The target is UPF0102 protein Clim_0016 from Chlorobium limicola. Its binding site is an arginine-rich stretch of strand and loop, with a helix alongside.

Target sequence: MDHDPHSLGRQGELLAAEYLAGKGYRIIVRNYRHRRNEIDIIAFDGRTLCFIEVKTRGSLEKGHPVESVTPQKQKEIIKAARSYLLTLENREPDCRFDVIAILADAMDNDRIRSFTIEHFIDAFWEETG

The starting design is an 80-residue minibinder: MKVRELYTITVPPLSDEQPEDVLNFADEWEEGRPALDIVIFDDGETGLVRVIVVIDEAATPADERYRDRVVAELTELLNR

Co-folded model of the target and the binder:
């Protein structure tokens, strides 16, 4: 379902990945899944390992993009990040949780024709440990 | 959980249905087996899919035999 190349969410994730690469991030992982928990993009910003959630909306939607990442969703992302860190053996990088919001300004046959990107660096954090 | 062993399966990009199949597989095989975990992701550099079977340092020989069965079944699933 999330693999539909024409879905709004899939398109947004591709745009976010392109944006990050253009900013010099090194994308390591996409579509990370552990049990029911997902992380859209895992990338290095220099030496910092970033766990990135992408939120994509049409131009008619309302509300602040960062608010759509609820406390429960944040917990799920943190759980997935912990599982990923276990795979890194002998490494403990500095970590950060980001949100990228993509607003689709214009659509053409279910494809995004124009968009606005906002990158919320360090948008939420692990409360303990 | 301390990780003792990672077993990585790398395959070409999956069909639209295979990611859900892997998640359903993981639900079935991980139930009641706290020493074993399965994760799936796309490698950001190659685009190839990686499925990692993780086993806890506390795993017993029975858990290891179970892991071997899981890896065999998962490999067959991914090669359909």
């Amino acid at each position: 379902m999330d693999h539909d190349p024409h879905s709004l969410g899939r398109q947004g994730e591709l745009l976010a990945a392109e944006y990050l690469a253009g900013k010099g991030y090194r994308i390591i992982v996409r579509n990370y899944r552990h049990r029911r928990n997902e992380i859209d993009i895992i990338a290095f910003d220099g030496r910092t390992l970033c766990f990135i959630e992408v939120k994509t909306r049409g131009s008619l939607e309302k509300g602040h993009p960062v608010e759509s990442v609820t406390p429960q969703k944040q917990k799920e992302i943190i759980k997935a990040a912990r599982s990923y860190l276990l795979t890194l053996e002998n490494r403990e990088p500095d970590c950060r949780f980001d949100v990228i919001a993509i607003l689709a300004d214009a659509m053409d046959n279910d494809r995004i024709r124009s968009f606005t990107i906002e990158h919320f660096i360090d948008a939420f954090w692990e409360e303990t440990g | 959980m301390k990780v003792r062993e990672l077993y990585t399966i790398t395959v070409p990009p999956l069909s639209d249905e295979q990611p859900e199949d892997v998640l359903n597989f993981a639900d079935e095989w991980e139930e009641g087996r706290p020493a074993l975990d399965i994760v799936i992701f796309d490698d950001g550099e190659t685009g190839l899919v990686r499925v990692i079977v993780v086993i806890d340092e506390a795993a017993t020989p029975a858990d290891e035999r179970y892991r071997d069965r899981v890896v065999a079944e998962l490999t067959e699933l991914l090669n359909r």

The binder's second strand pairs with the target through backbone hydrogen bonds, from Ile40 to target Arg33 and from Asp42 to target Arg30. Binder Val39 and Phe41 rest against target Tyr32, while binder Asp27, Glu30 and Asp37 form salt bridges with target arginines. All structures and outcomes here are computed, and none comes from measurement.

## Mutant 1: p.Phe41Val

The mutation p.Phe41Val is a large predicted loss for binding. In the starting design, binder Phe41 lies against target Val29 and Tyr32; with valine, the binder cannot be placed with confidence. A short, branched side chain probably covers this hydrophobic patch less well than an aromatic ring. The starting sequence remains the working design.

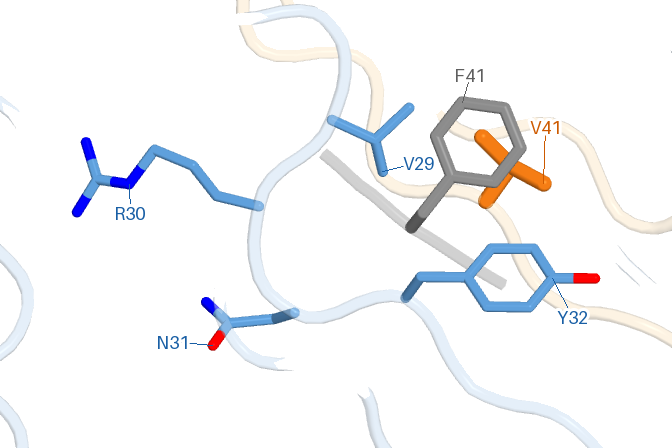
Binder p.Phe41Val is shown with the old side chain in gray, the new one in orange, and target Val29, Arg30, Asn31 and Tyr32 in blue. In every panel, a dashed line is a polar contact in that particular model; the text counts only contacts that most of the models share.

## Mutant 2: p.Asp27Tyr and p.Asp42Phe

Set against the working design, the mutant with p.Asp27Tyr and p.Asp42Phe is predicted to bind far more weakly. Binder Asp27, in the first helix, forms a salt bridge with target Arg36, while binder Asp42 lies against target Arg30 and hydrogen-bonds to Asn31. The mutant has no reliable pose. Trading two acids for bulky rings plausibly suits this basic surface poorly, but the two effects cannot be separated.

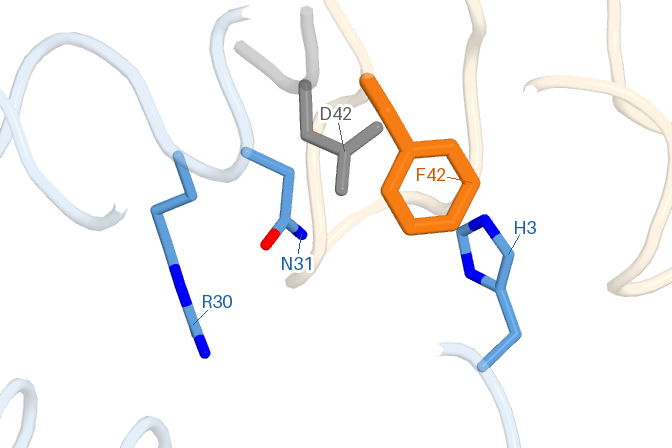
Binder p.Asp42Phe is overlaid on the earlier design's pose, beside target His3, Arg30 and Asn31.

## Mutant 3: p.Asp42Gly

Edited by p.Asp42Gly, the binder is expected to bind much less strongly. No dependable complex emerges. Glycine could in principle keep the backbone bond to target Arg30, but it has no side chain to offer that arginine or Asn31, and its flexibility may loosen the pairing strand.

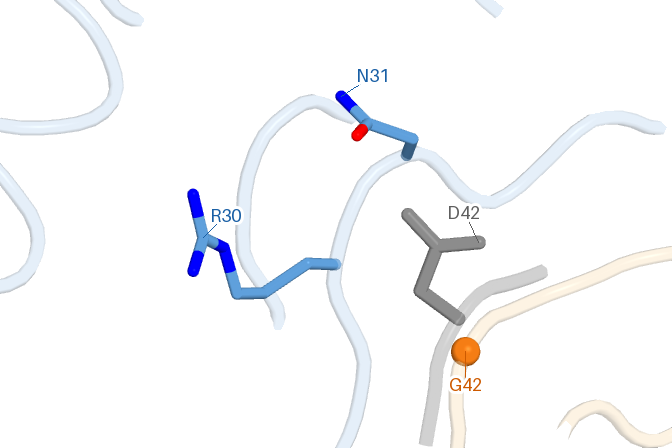
Binder p.Asp42Gly is shown with target Arg30 and Asn31.

## Mutant 4: p.Asp27Trp and p.Ile40Glu

Together, p.Asp27Trp and p.Ile40Glu push predicted binding sharply downward. Tryptophan cannot reproduce the salt bridge from binder Asp27 to target Arg36, and glutamate replaces a strand-favoring isoleucine that leans on target Arg33. An acid near an arginine looks attractive, but the mutant's placement is too uncertain to show any such pairing. Either mutation could be responsible.

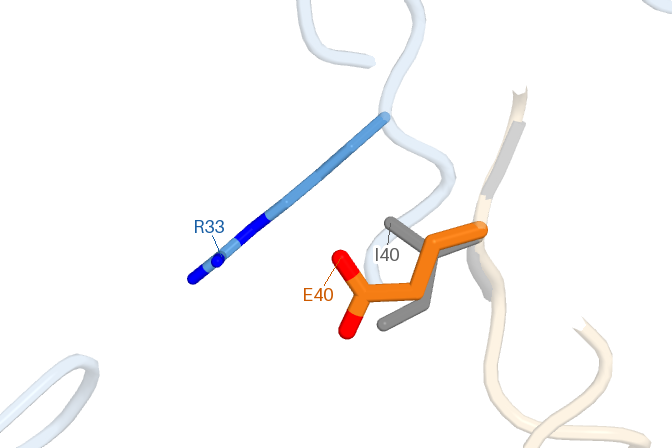
Binder p.Ile40Glu appears beside target Arg33.

## Mutant 5: p.Arg4Lys and p.Pro19Val

If p.Arg4Lys and p.Pro19Val are made, the binder is predicted to bind far better. Binder position 4, in the first strand, has no lasting target contact with either side chain. In the first helix, Pro19 touches target His3, whereas Val19 rests on target Arg33; binder Glu30 also gains packing against target Arg35.

Replacing proline restores a backbone amide hydrogen and may let the helix settle differently. The contacts point to position 19, though neither mutation is tested alone. Both enter the working design.

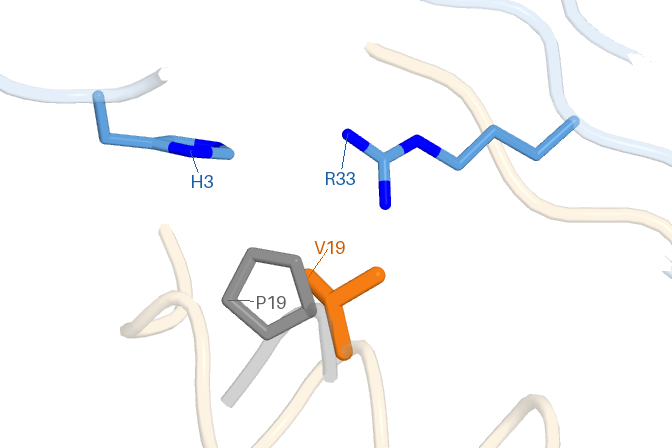
Binder p.Pro19Val is shown with target His3 and Arg33.

## Mutant 6: p.Ile40Pro

I'd call p.Ile40Pro a heavy loser for predicted binding. In the working design, binder Ile40 holds target Arg33 through a backbone hydrogen bond, and the mutant finds no convincing pose. Proline lacks an amide hydrogen and restricts the backbone, so it probably disrupts strand pairing.

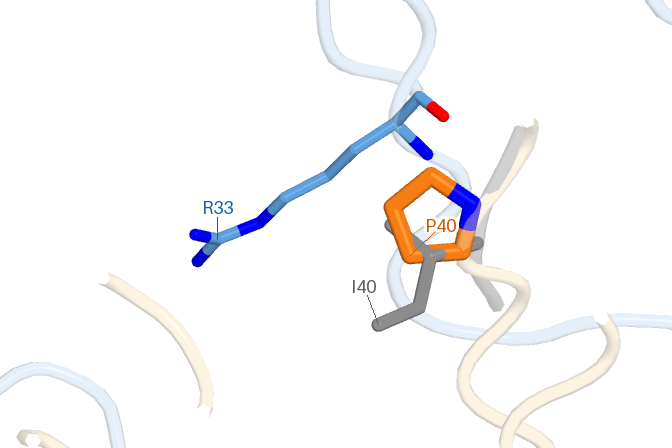
Binder p.Ile40Pro is superimposed on the earlier design's pose, next to target Arg33.

## Mutant 7: p.Ile40Lys

The mutation p.Ile40Lys is a large loss for computed binding. Lysine can in principle make the same backbone bond to target Arg33, yet the complex is no longer modelled reliably. Charge repulsion may contribute. Since proline and glutamate (the latter in a double mutant) also fare badly, the broader inference is that branched, hydrophobic isoleucine helps keep this binder strand in shape.

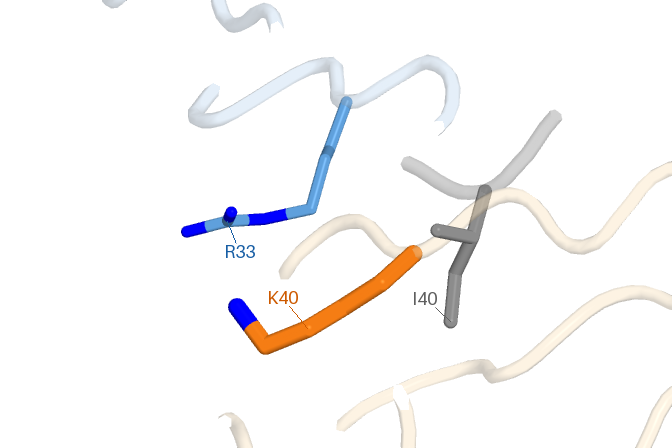
Binder p.Ile40Lys is drawn with target Arg33.

## Mutant 8: p.Ile38Asp

Compared with the working design, the p.Ile38Asp mutant is expected to bind far more weakly. Binder Ile38, in the second strand, only grazes target His34 and Arg35, and the mutant has no trustworthy pose, so contacts do not explain the loss. Isoleucine may support the binder's own fold in a way that a charged residue cannot.

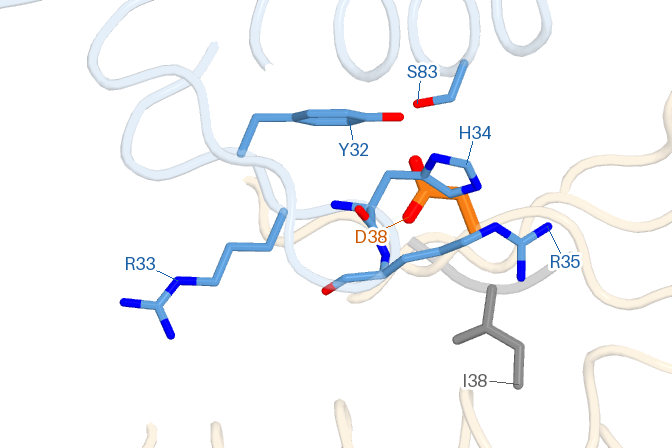
Binder p.Ile38Asp is laid onto the earlier design's pose, with target Tyr32, Arg33, His34, Arg35 and Ser83.

## Mutant 9: p.Asp16Trp and p.Val39Phe

With p.Asp16Trp and p.Val39Phe, the binder is predicted to hold the target much less strongly. Binder position 16, in the first helix, touches target His3 before and after. Binder Phe39 keeps valine's contacts with target Tyr32 and His34 and also reaches Ser83. These contacts do not account for the drop; crowding at 39 or loss of the acid at 16 might.

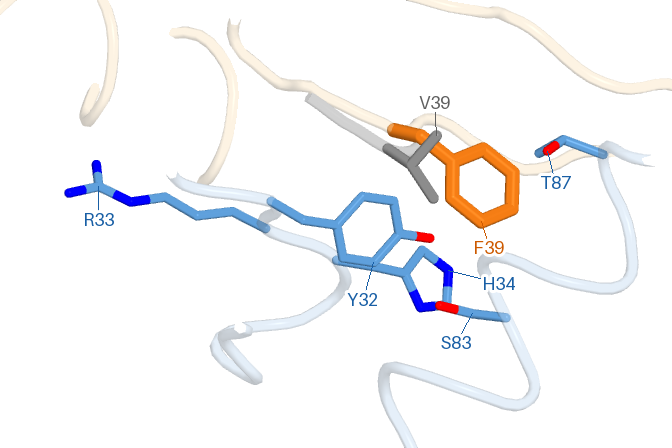
Binder p.Val39Phe is shown among target Tyr32, Arg33, His34, Ser83 and Thr87.

## Mutant 10: p.Gly44Trp

In effect, p.Gly44Trp leaves predicted binding about where it is. Binder Gly44, in the loop after the second strand, makes a backbone hydrogen bond with target Ile28. Tryptophan keeps it and adds packing against target Ala17, Ile27, Ile28 and Arg30. The cost of accommodating so large a ring may cancel the benefit, and the mutation is not carried forward.

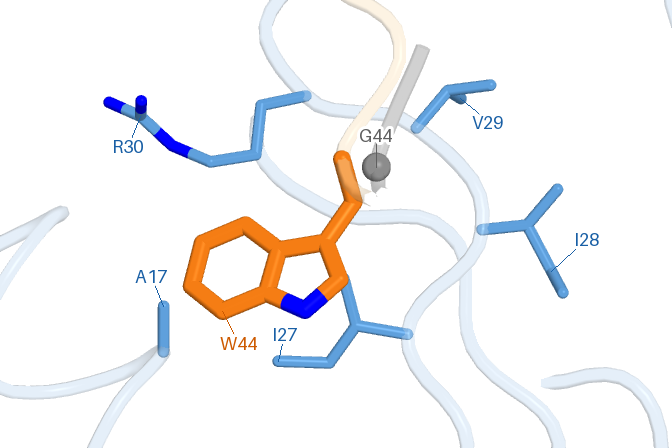
Binder p.Gly44Trp appears with target Ala17, Ile27, Ile28, Val29 and Arg30.

## Mutant 11: p.Gly44Ala

If p.Gly44Ala is made, the binder is expected to bind better. Binder Ala44 retains the backbone bond to target Ile28 and nestles against Ile27, Ile28 and Val29. Next door, binder Glu45 gains a salt bridge with target Arg26 and packing against Ile28. A methyl group may steady the loop and fit this hydrophobic spot without tryptophan's bulk. Ala44 joins the working design.

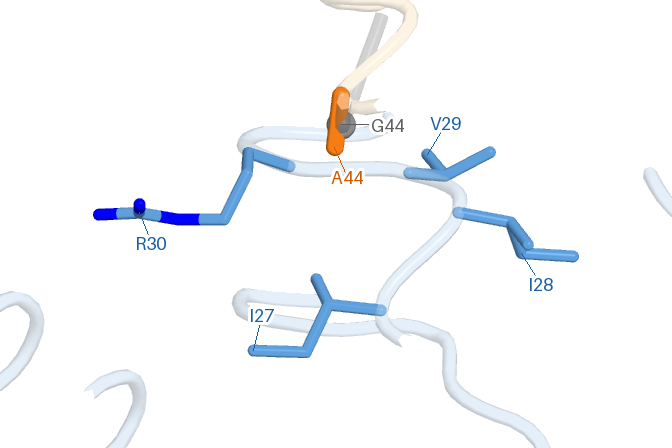
Binder p.Gly44Ala appears with target Ile27, Ile28, Val29 and Arg30.

## Mutant 12: p.Glu45Gln

I'd call p.Glu45Gln roughly neutral for predicted binding. Glutamine in this binder loop gives up the salt bridge to target Arg26 and the packing against Ile28, merely brushing those residues and Ile27. The bridge therefore seems to add little, as is common for charge pairs exposed to water. The working design keeps Glu45.

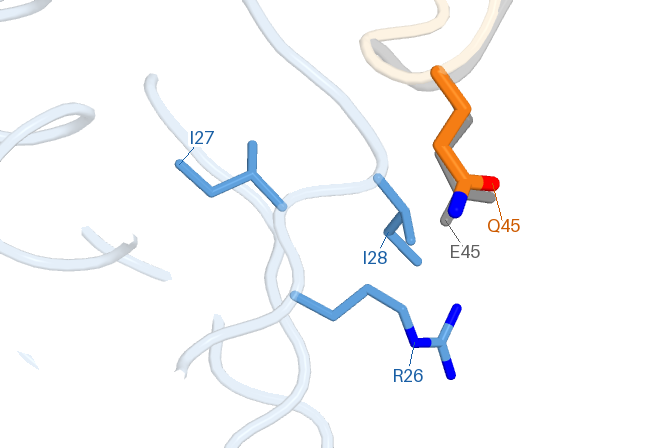
Binder p.Glu45Gln is shown with target Arg26, Ile27 and Ile28.

## Mutant 13: p.Glu30Leu

The mutation p.Glu30Leu is a predicted gain for binding. Binder Glu30, in the first helix, forms a salt bridge with target Arg35, and leucine lies against that residue instead. Arginine's hydrocarbon stem can accept a nonpolar partner, and binder Asp37 still pairs with its charge, which may make a second acid unnecessary. Leu30 is carried forward.

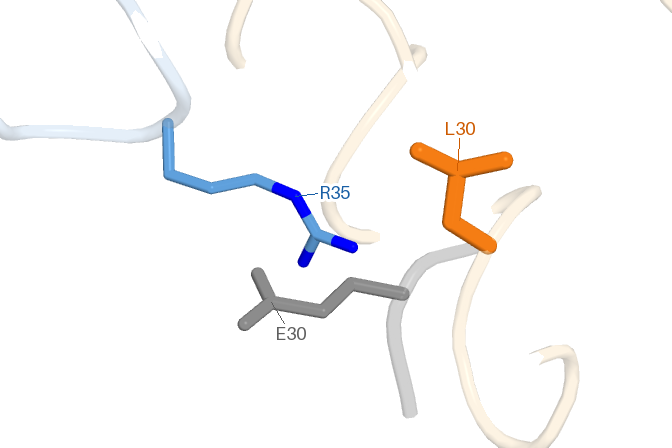
Binder p.Glu30Leu is drawn beside target Arg35.

## Mutant 14: p.Met1Val and p.Phe41Val

Against the working design, the mutant with p.Met1Val and p.Phe41Val is modelled as binding far more weakly. Binder Met1 rests on target Leu86, which Val1 scarcely reaches, while binder Val41 still contacts target Val29 and Tyr32. Elsewhere, binder Leu23 shifts from target Arg33 to Arg35, and binder Asp42 trades its hydrogen bond to target Asn31 for simple packing. Mutant 1 suggests that valine at 41 could suffice for the loss, though position 1 may contribute.

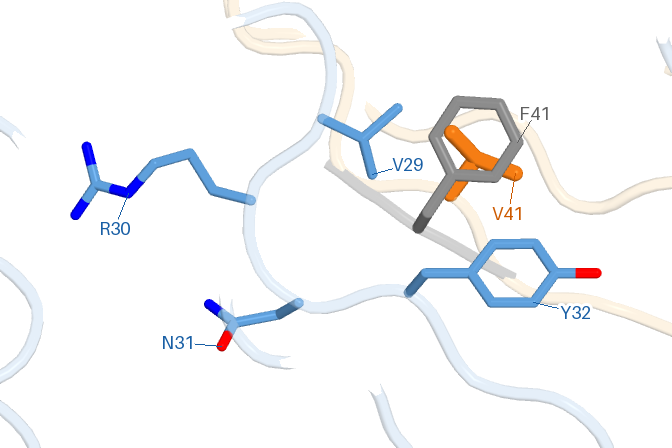
Binder p.Phe41Val is shown with target Val29, Arg30, Asn31 and Tyr32.

## Mutant 15: p.Phe41Val and p.Glu45Asp

Edited by p.Phe41Val and p.Glu45Asp, the binder is expected to bind much less strongly. The ring against target Val29 and Tyr32 is removed, the acid reaching target Arg26 is shortened, and no reliable pose results. Since binder position 45 tolerates glutamine and every Val41 mutant fares badly, the missing ring is the likelier cause.

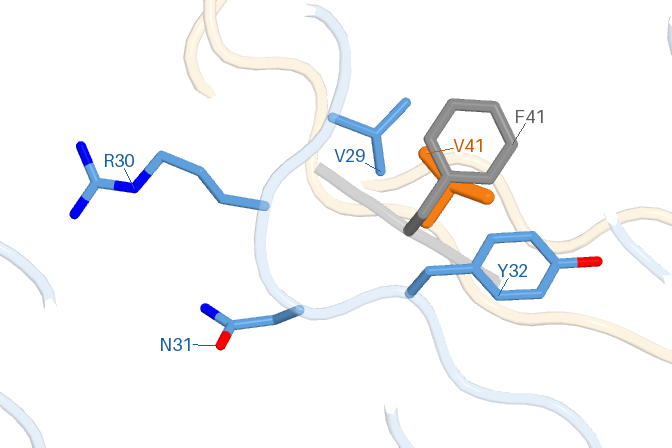
Binder p.Phe41Val appears beside target Val29, Arg30, Asn31 and Tyr32.

## Mutant 16: p.Asp43Tyr

The mutation p.Asp43Tyr pushes computed binding steeply downward. At the end of the binder's second strand, either side chain only skims target Ile28. Binder Glu45 loses its salt bridge to target Arg26, but mutant 12 loses it without evident cost, so the contacts leave this result unexplained. Aspartate may help shape the adjoining loop or complement the site's positive charge, and it stays.

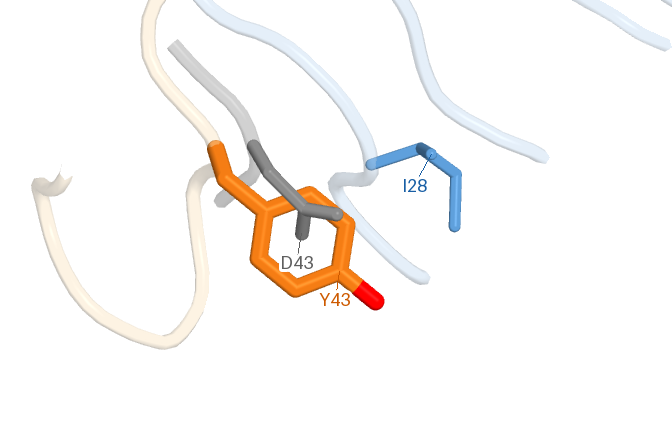
Binder p.Asp43Tyr is drawn with target Ile28.

## The resulting design and the target's preferences

The best design overall is mutant 13, which carries p.Arg4Lys, p.Pro19Val, p.Glu30Leu and p.Gly44Ala. It is predicted to bind far better than the start, and its interface is modelled with confidence.

Final sequence: MKVKELYTITVPPLSDEQVEDVLNFADEWLEGRPALDIVIFDDAETGLVRVIVVIDEAATPADERYRDRVVAELTELLNR

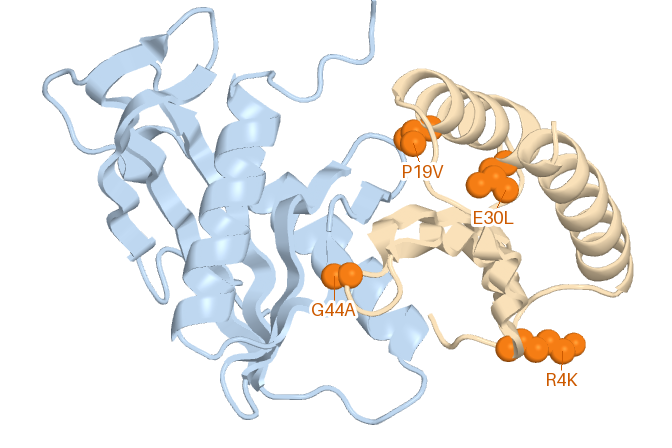
The whole final complex shows the target in pale blue and the binder in pale orange, with side chains that differ from the start as orange spheres.

The predictions favor a binder whose backbone at positions 40, 42 and 44 pairs with target Arg33, Arg30 and Ile28. Along that binder segment, they favor isoleucine at 38 and 40, phenylalanine at 41 against target Val29 and Tyr32, aspartate at 42 and 43, and a small alanine at 44. Binder Val39 covers target Tyr32 and His34, though it is never varied alone.

Around the strand, the favored design meets the target's arginines with both packing and charge. Binder Val19 and Leu23 lie against target Arg33, and binder Leu30 against target Arg35. Binder Asp16 pairs with target Arg10, binder Glu20 and Asp27 with target Arg36, and binder Asp37 with target Arg35, although none of these bridges is tested singly. Charge appears dispensable at binder position 45, and leucine outdoes glutamate at 30.

The predictions argue against proline or charge at binder position 40, an acid at 38, shrinking 41 to valine, glycine at 42 and tyrosine at 43. They also give no reason to add bulk merely to touch more of the target, since no mutant that introduces an aromatic ring improves computed binding.